A binder for this site on a polyketide cyclase from Corynebacterium bovis has to satisfy several kinds of chemistry at once. The target presents an exposed strand with backbone groups available for hydrogen bonding, a recess lined with aromatic side chains and valines, and a scattering of arginines and acids. The binder must cover the greasy surfaces while leaving the polar groups suitable partners.

Target sequence: MSGVTGAPGHDGHPDSGFAPERFRAEESVDIDARPETVFDIVTDVRRTPEWSPVVAEASLREGTAGDDGRPTVGSVIVGVNRKGDRTWTTESRVDVVERPSRFVWTVAGGVVTWGYRIDATDSGCSLTETWHVNDEGFAFFRDRYGDDAAAQLESRRDDALSGIPATLDRIRRIAEAVGVDAEPGDDGA

Starting minibinder: MSFKEFMERLKRVKEGKPKTAEEIIEALKRELEGLAEVEVDKNGNKVLVISFFGEKLIFPIKESFKKELEEHAGDIDDFILDEYFDFLLSR

Predicted structure:
């Protein structure tokens, strides 16, 4: 084997662009509100258009909500999304609901998993939005794009992640406005 | 239907060489049986809906879209697939 193994763009590894760590991301924002306040906001799926740049409508499919009308494991989120002249709808299955710390869902096809993680801090909480591509997503891109799959996946990753900072900032502002109201403290309950 | 089968069916639409938007839409409905439909939205406008794996692409059937379909008659499979993949990683 010649020096091909040392050359840029090593061509002997068809899935080298899919190293899992390159296709997961998270970003965080500190919020001056209780974890429960933030959790109850981000799990109120009908409010998603208030912080998402693309989701125009969101709801839980009838019959899949928990007893309180909120998501439970196995709930199906139905989203109507818009960008420019395009509209598309998505269905996502809720994987994790652990009040007040975790809310995780996987978009149909199993391609991508999104989530929120909430960690208590001295002054309130830290809200983290998480995203990662699953093996099904890597397989779809390989099947569609062959040798170009990594570049195509990277482009779509960048598009999907571009809205996270604004989303987190909007959730923070909403939560901090609620936190101004007198809400009972968790340790005082 | 598998994703590979979905791609193969879109390829058949291209291979049928439809020319007009109407021919393209009818070929999509035929090849994507049960997954491509023409629906009427709440405002009374016709839309082409292509569904796969929990995602629906919704295209208002205006004159601009008809022209777009006809411009992509020769690569209609790539056109639809790239639209599908543009949003696959979103919420």
């Amino acid at each position: 084997m010649s020096g091909v193994t040392g050359a840029p763009g090593h061509d002997g590894h068809p899935d080298s662009g899919f190293a899992p760590e390159r296709f997961r991301a998270e970003e965080s924002v500190d919020i001056d509100a209780r974890p429960e306040t933030v959790f109850d906001i981000v799990t109120d799926v009908r409010r998603t258009p208030e912080w998402s740049p693309v989701v125009a409508e969101a709801s839980l499919r009838e019959g899949t909500a928990g007893d309180d009308g909120r998501p439970t494991v196995g709930s199906v989120i139905v989203g109507v999304n818009r960008k420019g002249d395009r509209t598309w709808t998505t269905e996502s299955r809720v994987d994790v609901v652990e009040r007040p710390s975790r809310f995780v869902w996987t978009v149909a096809g199993g391609v991508v998993t999104w989530g929120y993680r909430i960690d208590a801090t001295d002054s309130g909480c830290s809200l983290t939005e998480t995203w990662h591509v699953n093996d099904e997503g890597f397989a779809f891109f390989r099947d569609r794009y062959g040798d170009d799959a990594a570049a195509q996946l990277e482009s779509r990753r960048d598009d999907a992640l571009s809205g996270i900072p604004a989303t987190l900032d909007r959730i923070r502002r909403i939560a901090e406005a609620v936190g101004v109201d007198a809400e009972p403290g968790d340790d005082g309950a | 239907m598998s994703f590979k089968e979905f791609m193969e069916r879109l390829k058949r639409v291209k291979e049928g060489k439809p020319k007009t938007a109407e021919e393209i839409i009818e070929a999509l409905k035929r090849e994507l049986e049960g997954l491509a439909e023409v629906e009427v939205d709440k405002n009374g406008n016709k839309v082409l809906v292509i569904s796969f794996f929990g995602e629906k692409l919704i295209f208002p059937i205006k004159e601009s879209f008809k022209k777009e379909l006809e411009e992509h008659a020769g690569d209609i499979d790539d056109f639809i697939l790239d639209e599908y993949f543009d949003f696959l990683l979103s919420r």

All structures and binding effects here are predicted by computation, and none has been measured. Each mutant alters the binder and is compared with the working design, the best so far, which at first is the starting sequence.

## Mutant 1: F59E

Problem: Binder Phe59, on the third strand, rests against target Arg86. What happens when F59E offers that arginine an acid?

Solution: The mutant ranks worse and is dropped. Glu59 keeps the contact and forms a salt bridge, but the charge pair may not repay the loss of the aromatic ring.

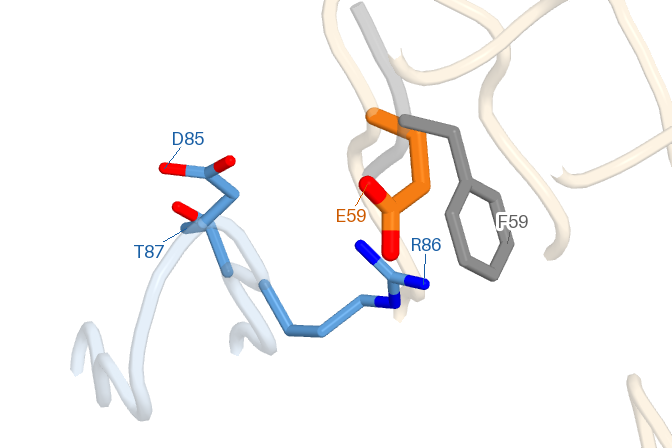
F59E near target Asp85, Arg86 and Thr87, with the old side chain gray, the new one orange and target residues blue. Throughout, dashed lines are the polar contacts of just the one model drawn; the text follows the consensus of the predictions, so the two can differ.

## Mutant 2: F87A and L88R

Problem: In the binder's fourth helix, Phe87 touches target Arg86 and Trp88, while Leu88 touches target Val111 and Phe140. How do F87A and L88R fare together?

Solution: The predicted effect is negative, so neither is kept. Ala87 reaches only Trp88. Arg88 hydrogen-bonds to the backbone of target Ala108 but leaves Phe140, and binder Leu89 loses target Trp131. A charge in nonpolar surroundings is a plausible cost, though the mutations are not tested separately.

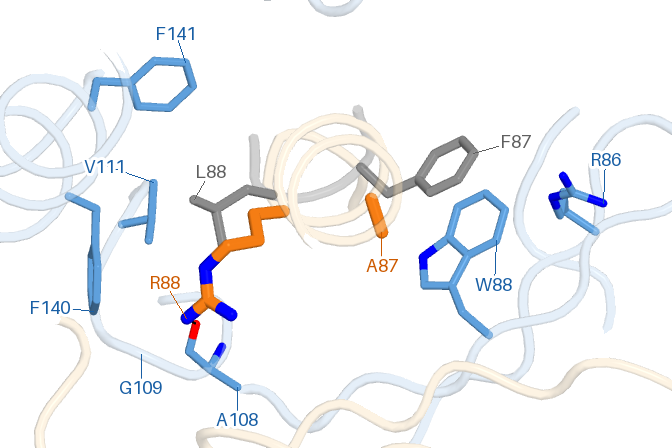
F87A and L88R with target Arg86, Trp88, Ala108, Val111 and Phe140.

## Mutant 3: E68Y and F87K

Problem: Binder Glu68, in the third helix, forms a salt bridge with target Arg86, which Phe87 also touches. What do E68Y and F87K do?

Solution: The ranking is essentially unchanged, and the working design stays. Tyr68 only grazes Arg86, and Lys87 brings a like charge near it while still touching target Trp88. This salt bridge appears dispensable, at least in this combination.

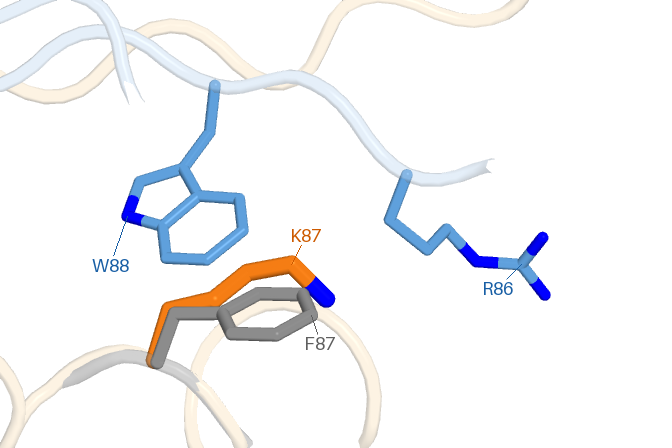
F87K with target Arg86 and Trp88.

## Mutant 4: R91M

Problem: The binder's terminal Arg91 contacts target Val55, Trp105 and Trp114, hydrogen-bonds to Tyr116 and pairs with Glu129. What follows from R91M?

Solution: The calculation is neutral, and arginine stays. Met91 makes only glancing contacts and loses the polar bonds. Those bonds may do little more than repay the cost of taking a charge out of water.

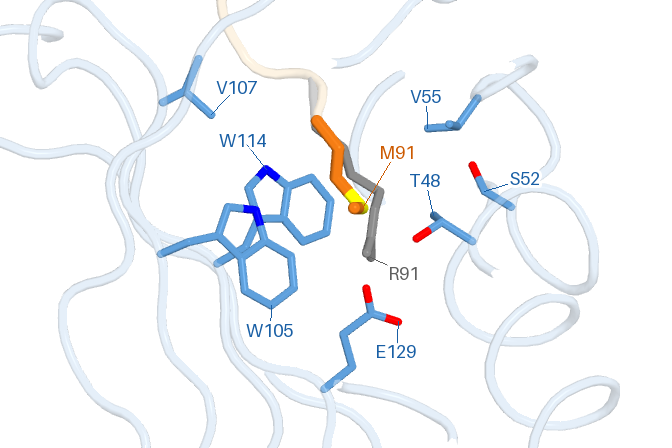
R91M among target Val55, Trp105, Val107, Trp114 and Glu129.

## Mutant 5: R91P

Problem: R91P replaces the same long, charged side chain with a compact ring. How does the design respond?

Solution: This mutant also ranks about the same and is not adopted. Pro91 sits against target Val55 and Trp114, with a backbone hydrogen bond to Asn81. The terminus seems to tolerate very different side chains.

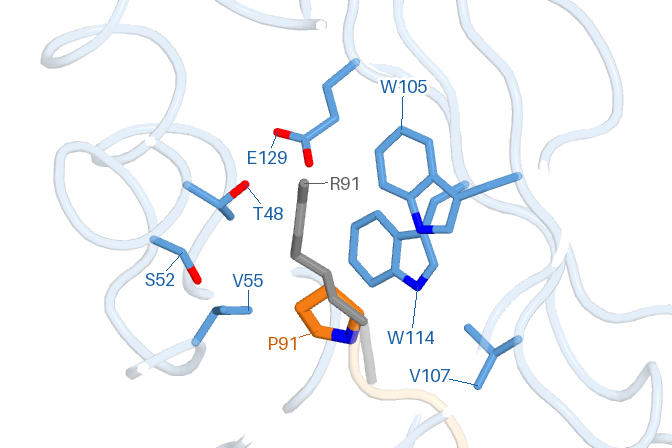
R91P among target Val55, Trp105, Val107, Trp114 and Glu129.

## Mutant 6: F87M

Problem: F87M puts a flexible chain where the binder's ring meets target Arg86 and Trp88. What is the effect?

Solution: No real change is predicted, so the working design stands. Met87 keeps only Trp88, while binder Phe85 picks up target Arg156. An aromatic ring appears unnecessary at position 87.

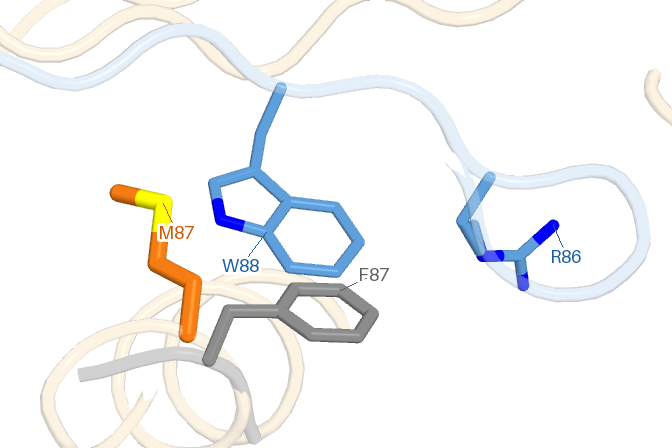
F87M with target Arg86 and Trp88.

## Mutant 7: L57S and E83Y

Problem: Binder Leu57, on the third strand, brushes target Thr87 and Trp88. Glu83, in the fourth helix, lies along target Arg86 and forms a salt bridge with it. How do L57S and E83Y rank?

Solution: The pair is strongly disfavored by the calculation and discarded. The binder cannot be placed reliably, so there are no new contacts to interpret. Losing the acid could be responsible, as could losing a leucine that may support the binder's fold.

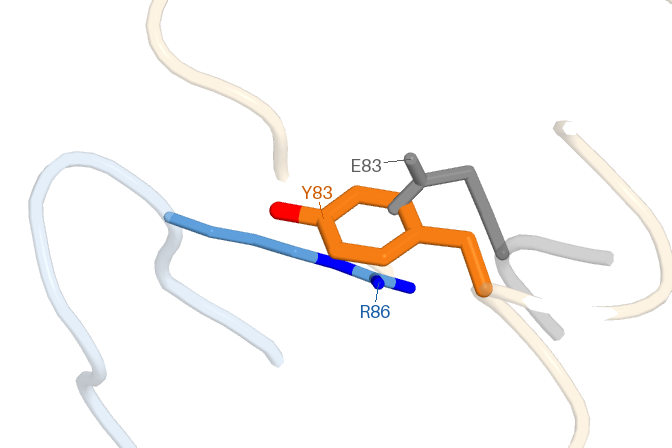
E83Y with target Arg86.

## Mutant 8: F87I

Problem: F87I introduces a branched aliphatic side chain in place of the ring touching target Arg86 and Trp88. What does the calculation say?

Solution: The mutant ranks better and becomes the working design. Ile87 touches only Trp88, as methionine does, so the contacts do not explain the gain.

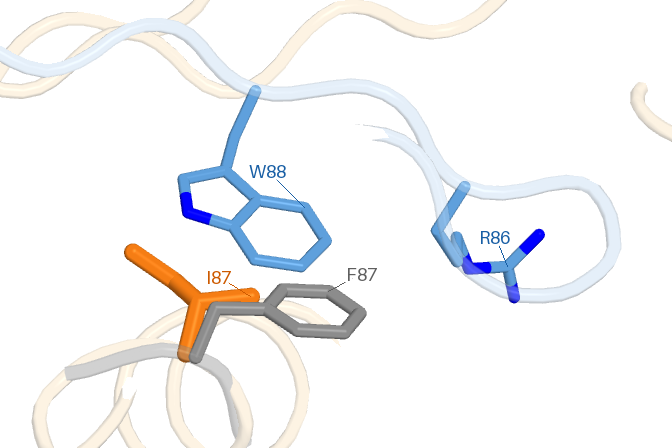
F87I with target Arg86 and Trp88.

## Mutant 9: K4G and L89Q

Problem: Binder Lys4, in the first helix, touches target Asp143. Leu89, in the tail, nestles among target Trp131, Val133, Phe141, Leu153 and Arg156, with a backbone hydrogen bond to Trp131. What comes of K4G with L89Q?

Solution: They are computed to be very unfavorable, and both are dropped. Gly4 has no lasting contact. Gln89 retains only Arg156 from that pocket and bonds through its backbone to target Trp114. A polar amide probably suits the greasy pocket poorly, although glycine may also weaken the first helix.

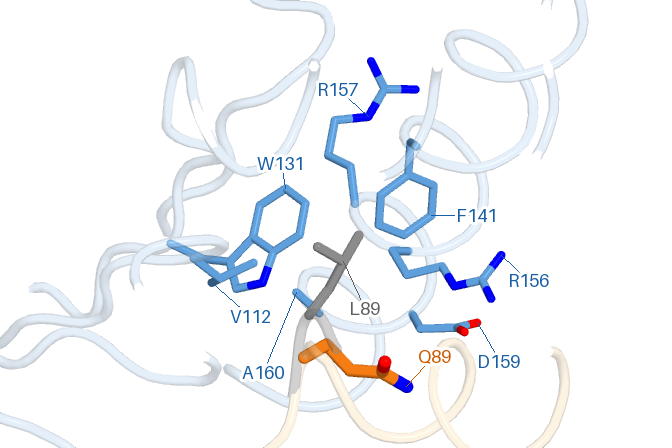
L89Q with target Val112, Trp131, Phe141 and Arg156.

## Mutant 10: M7F and F79E

Problem: Binder Met7, in the first helix, leans on target Asp143 and Arg144. Phe79, in the fourth, skims target Arg86. How does the design take M7F and F79E?

Solution: It ranks far worse, with no dependable model of the complex, and the pair is rejected. The ring at position 7 may crowd the interface, or the charge at 79 may disturb the binder's own packing.

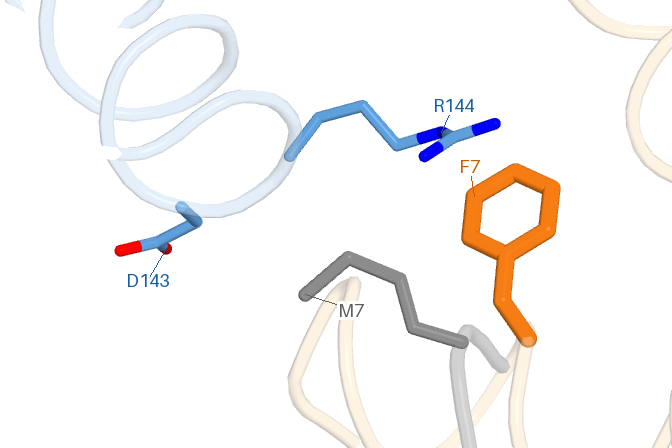
M7F with target Asp143 and Arg144.

## Mutant 11: G54K and I87K

Problem: Binder Gly54, in a loop, lightly touches target Thr89, Thr90, Glu91 and Ala108, while Ile87 rests on target Trp88. What happens with G54K and I87K?

Solution: The predicted effect is positive, and both enter the working design. Lys54 forms a salt bridge with Glu91, and binder Glu55 gains contact with Ala108. Lys87 keeps Trp88 despite the like charge of nearby target Arg86. The new salt bridge is a likely contributor, but its share is not isolated.

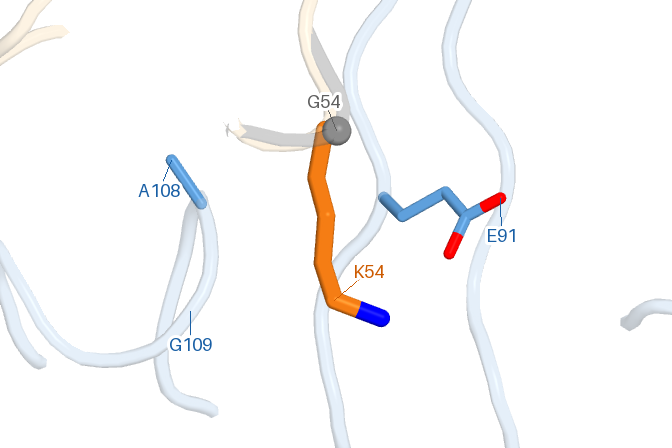
G54K with target Glu91, Ala108 and Gly109.

## Mutant 12: I58F

Problem: Binder Ile58, on the third strand, touches target Thr87 and pairs with it backbone to backbone. What does I58F change?

Solution: The ranking holds level, and isoleucine stays. Phe58 preserves the pairing and also reaches target Trp88 and Thr89. The backbone bond may matter more here than side-chain coverage.

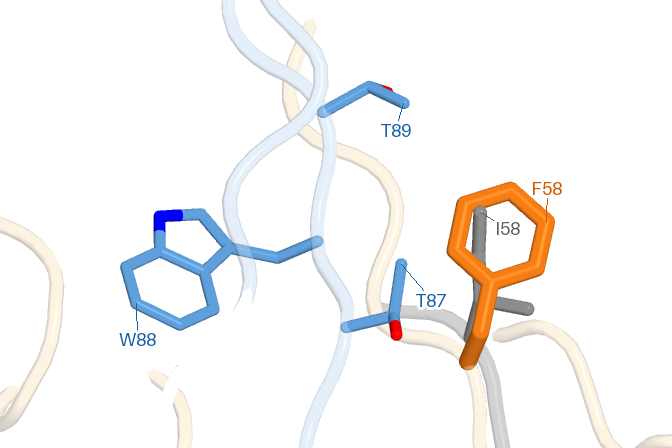
I58F with target Thr87, Trp88 and Thr89.

## Mutant 13: E83M and L88M

Problem: Binder Glu83 pairs with target Arg86, and Leu88 touches target Val111. What if E83M and L88M make both methionine?

Solution: The calculation strongly disfavors this mutant, which is set aside. Its position on the target is too uncertain to read contacts from. As in mutant 7, the acid at 83 is missing, which makes that loss a suspect without clearing L88M.

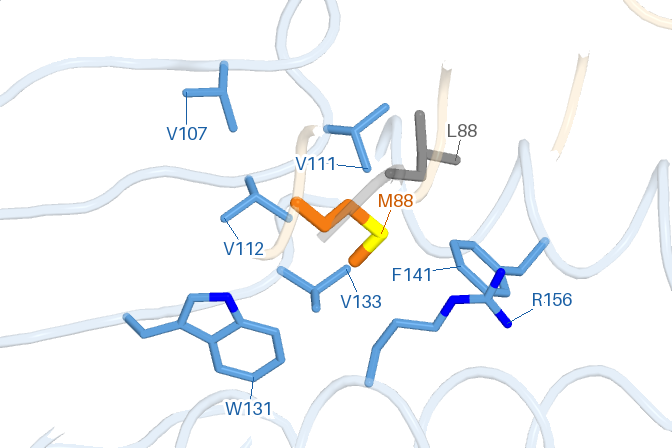
L88M with target Val107, Val111, Trp131, Val133 and Phe141.

## Mutant 14: E83Q and F85W

Problem: Near Glu83 and its salt bridge to target Arg86, binder Phe85 contacts target Phe140, Phe141, Arg144 and Tyr145. How do E83Q and F85W perform?

Solution: The predicted effect is strongly negative, and neither is retained. Gln83 offers Arg86 only a hydrogen bond. Trp85 keeps the phenylalanines but trades Arg144 and Tyr145 for Arg156. Binder Lys54 also loses its salt bridge, and Leu89 loses target Trp131. Both the missing charge and the bulkier ring could unsettle the fit.

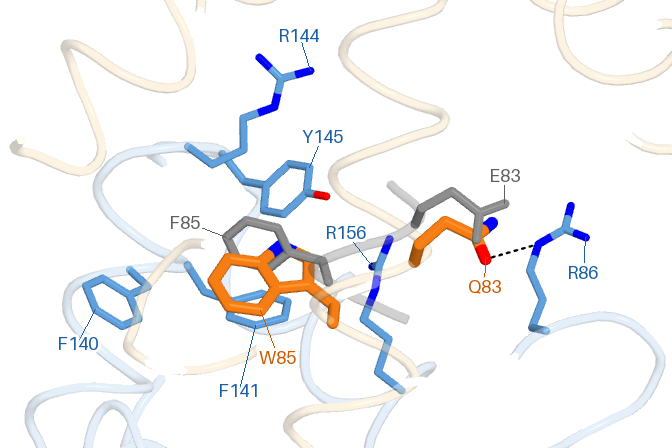
E83Q and F85W with target Arg86, Phe140, Phe141, Arg144, Tyr145 and Arg156.

## Mutant 15: E55I and F85M

Problem: Binder Glu55, on the third strand, touches target Thr90 and Ala108, and Phe85 occupies the patch around target Phe140. What results from E55I with F85M?

Solution: The pair is computed to be favorable, and both are carried forward. Ile55 keeps Ala108, and Met85 keeps all of phenylalanine's partners. Binder Phe52, Phe53 and Lys54 gain contacts with target Phe140, Glu136 and Ala108, respectively. A nonpolar strand residue and a more pliable helix residue may together let this region settle closer.

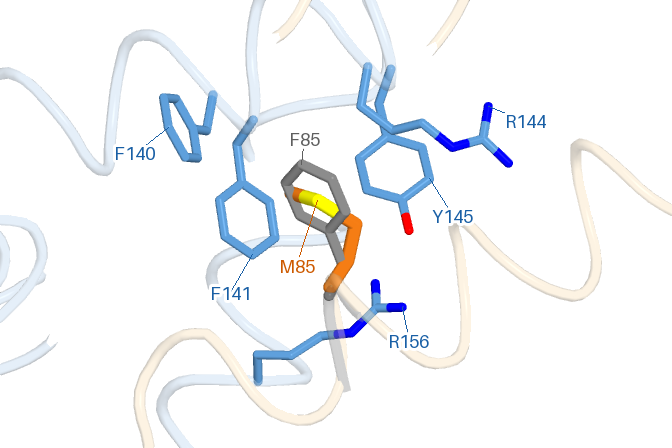
F85M with target Phe140, Phe141, Arg144 and Tyr145.

## Mutant 16: I58L and Y84F

Problem: Binder Ile58 pairs with target Thr87, and Tyr84, in the fourth helix, touches target Phe140. Where do I58L and Y84F leave the design?

Solution: It ranks about the same, so neither is adopted. Leu58 preserves the strand pairing. Phe84 has no persistent target contact, and binder Ser90 loses target Trp88, which suggests that these lost contacts contribute little.

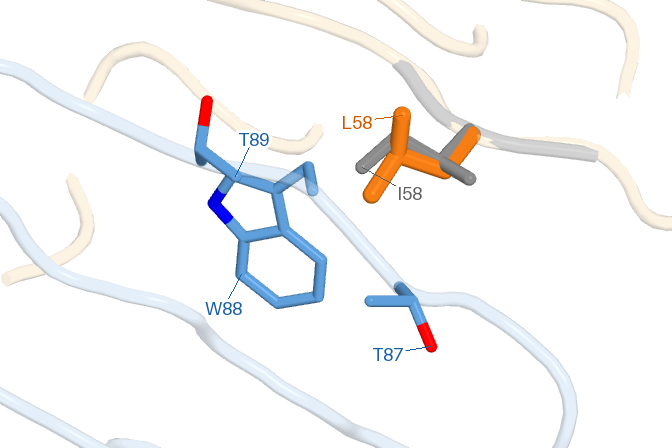
I58L with target Thr87, Trp88 and Thr89.

## Mutant 17: D82E and Y84D

Problem: Binder Asp82, in the fourth helix, forms a salt bridge with target Arg144 and a hydrogen bond with Tyr145, while Tyr84 touches target Phe140. What do D82E and Y84D bring?

Solution: The mutant ranks far worse and is dropped. Glu82 switches to target Arg86, Asp84 makes no stable contact, and binder Phe53 and Leu89 lose some partners. Since Phe84 also gives up Phe140 without evident cost, likelier causes are the redirected acid at 82 or a charge replacing the ring at 84.

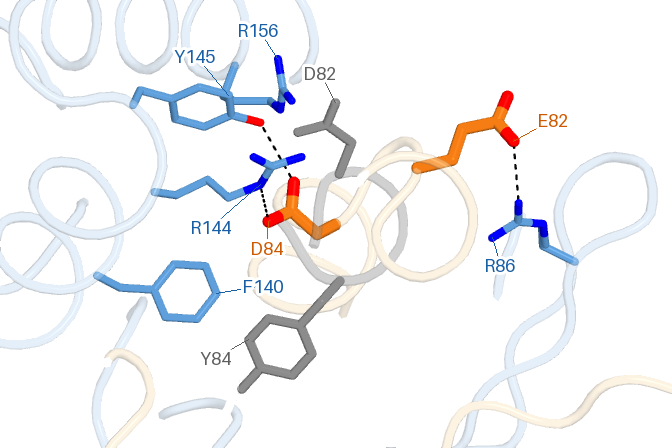
D82E and Y84D with target Arg86, Phe140, Arg144 and Tyr145.

## Mutant 18: F53W and L88I

Problem: Binder Phe53, in a loop, covers target Ala108, Gly109, Val111, Glu136 and Phe140. Leu88 touches target Val111, Phe140 and Phe141. How do F53W and L88I compare?

Solution: The predicted effect is neutral, and the working design is unchanged. Trp53 gives up Gly109 and Val111 but hydrogen-bonds to the backbone of Ala108, while Ile88 keeps leucine's partners. Both substitutions preserve hydrophobic bulk, which may explain the tolerance.

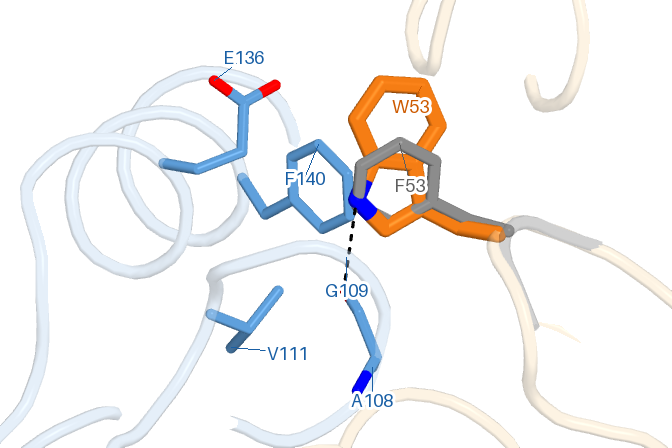
F53W with target Ala108, Gly109, Val111, Glu136 and Phe140.

## What this target wants

The best design is mutant 15, which carries G54K, E55I, F85M and F87K relative to the start. It ranks far better than the starting design, and its interface is predicted with confidence.

Final sequence: MSFKEFMERLKRVKEGKPKTAEEIIEALKRELEGLAEVEVDKNGNKVLVISFFKIKLIFPIKESFKKELEEHAGDIDDFILDEYMDKLLSR

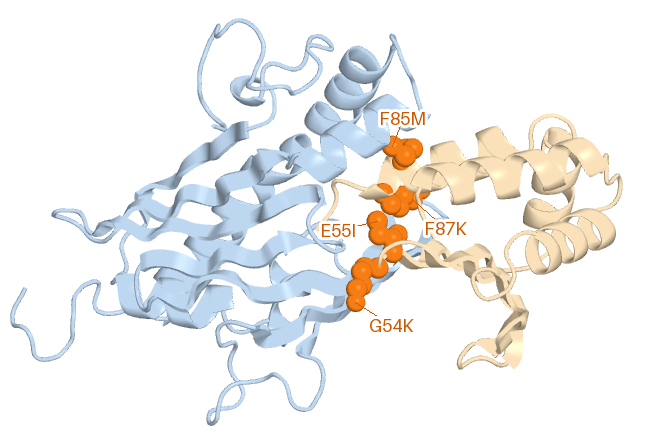
The final complex, with the target pale blue, the binder pale orange and side chains that differ from the start as orange spheres.

The predictions favor a binder that pairs its backbone, at positions 54, 56 and 58, with target Glu91, Thr89 and Thr87, and covers the surface around target Phe140, Phe141 and Trp131 with hydrophobic side chains. The favored set is an aromatic residue at 53, isoleucine at 55, methionine at 85, leucine or isoleucine at 88 and leucine at 89. Binder Phe3 and Met7 add contact with target Asp143 and Arg144.

Around these, the calculations favor specific charge pairs: binder Lys54 with target Glu91, Asp82 with target Arg144, and Glu83 with target Arg86. Every mutant lacking Glu83 ranks far worse, though each carries another mutation. At position 59, phenylalanine is favored over glutamate despite the salt bridge on offer. Positions 58, 87 and 91 accept varied side chains.

The predictions argue against removing the acid at 83, lengthening the one at 82, enlarging the ring at 85, or placing polar or charged side chains at 84, 88 and 89. Because these changes are tested only in pairs, each warning is an inference.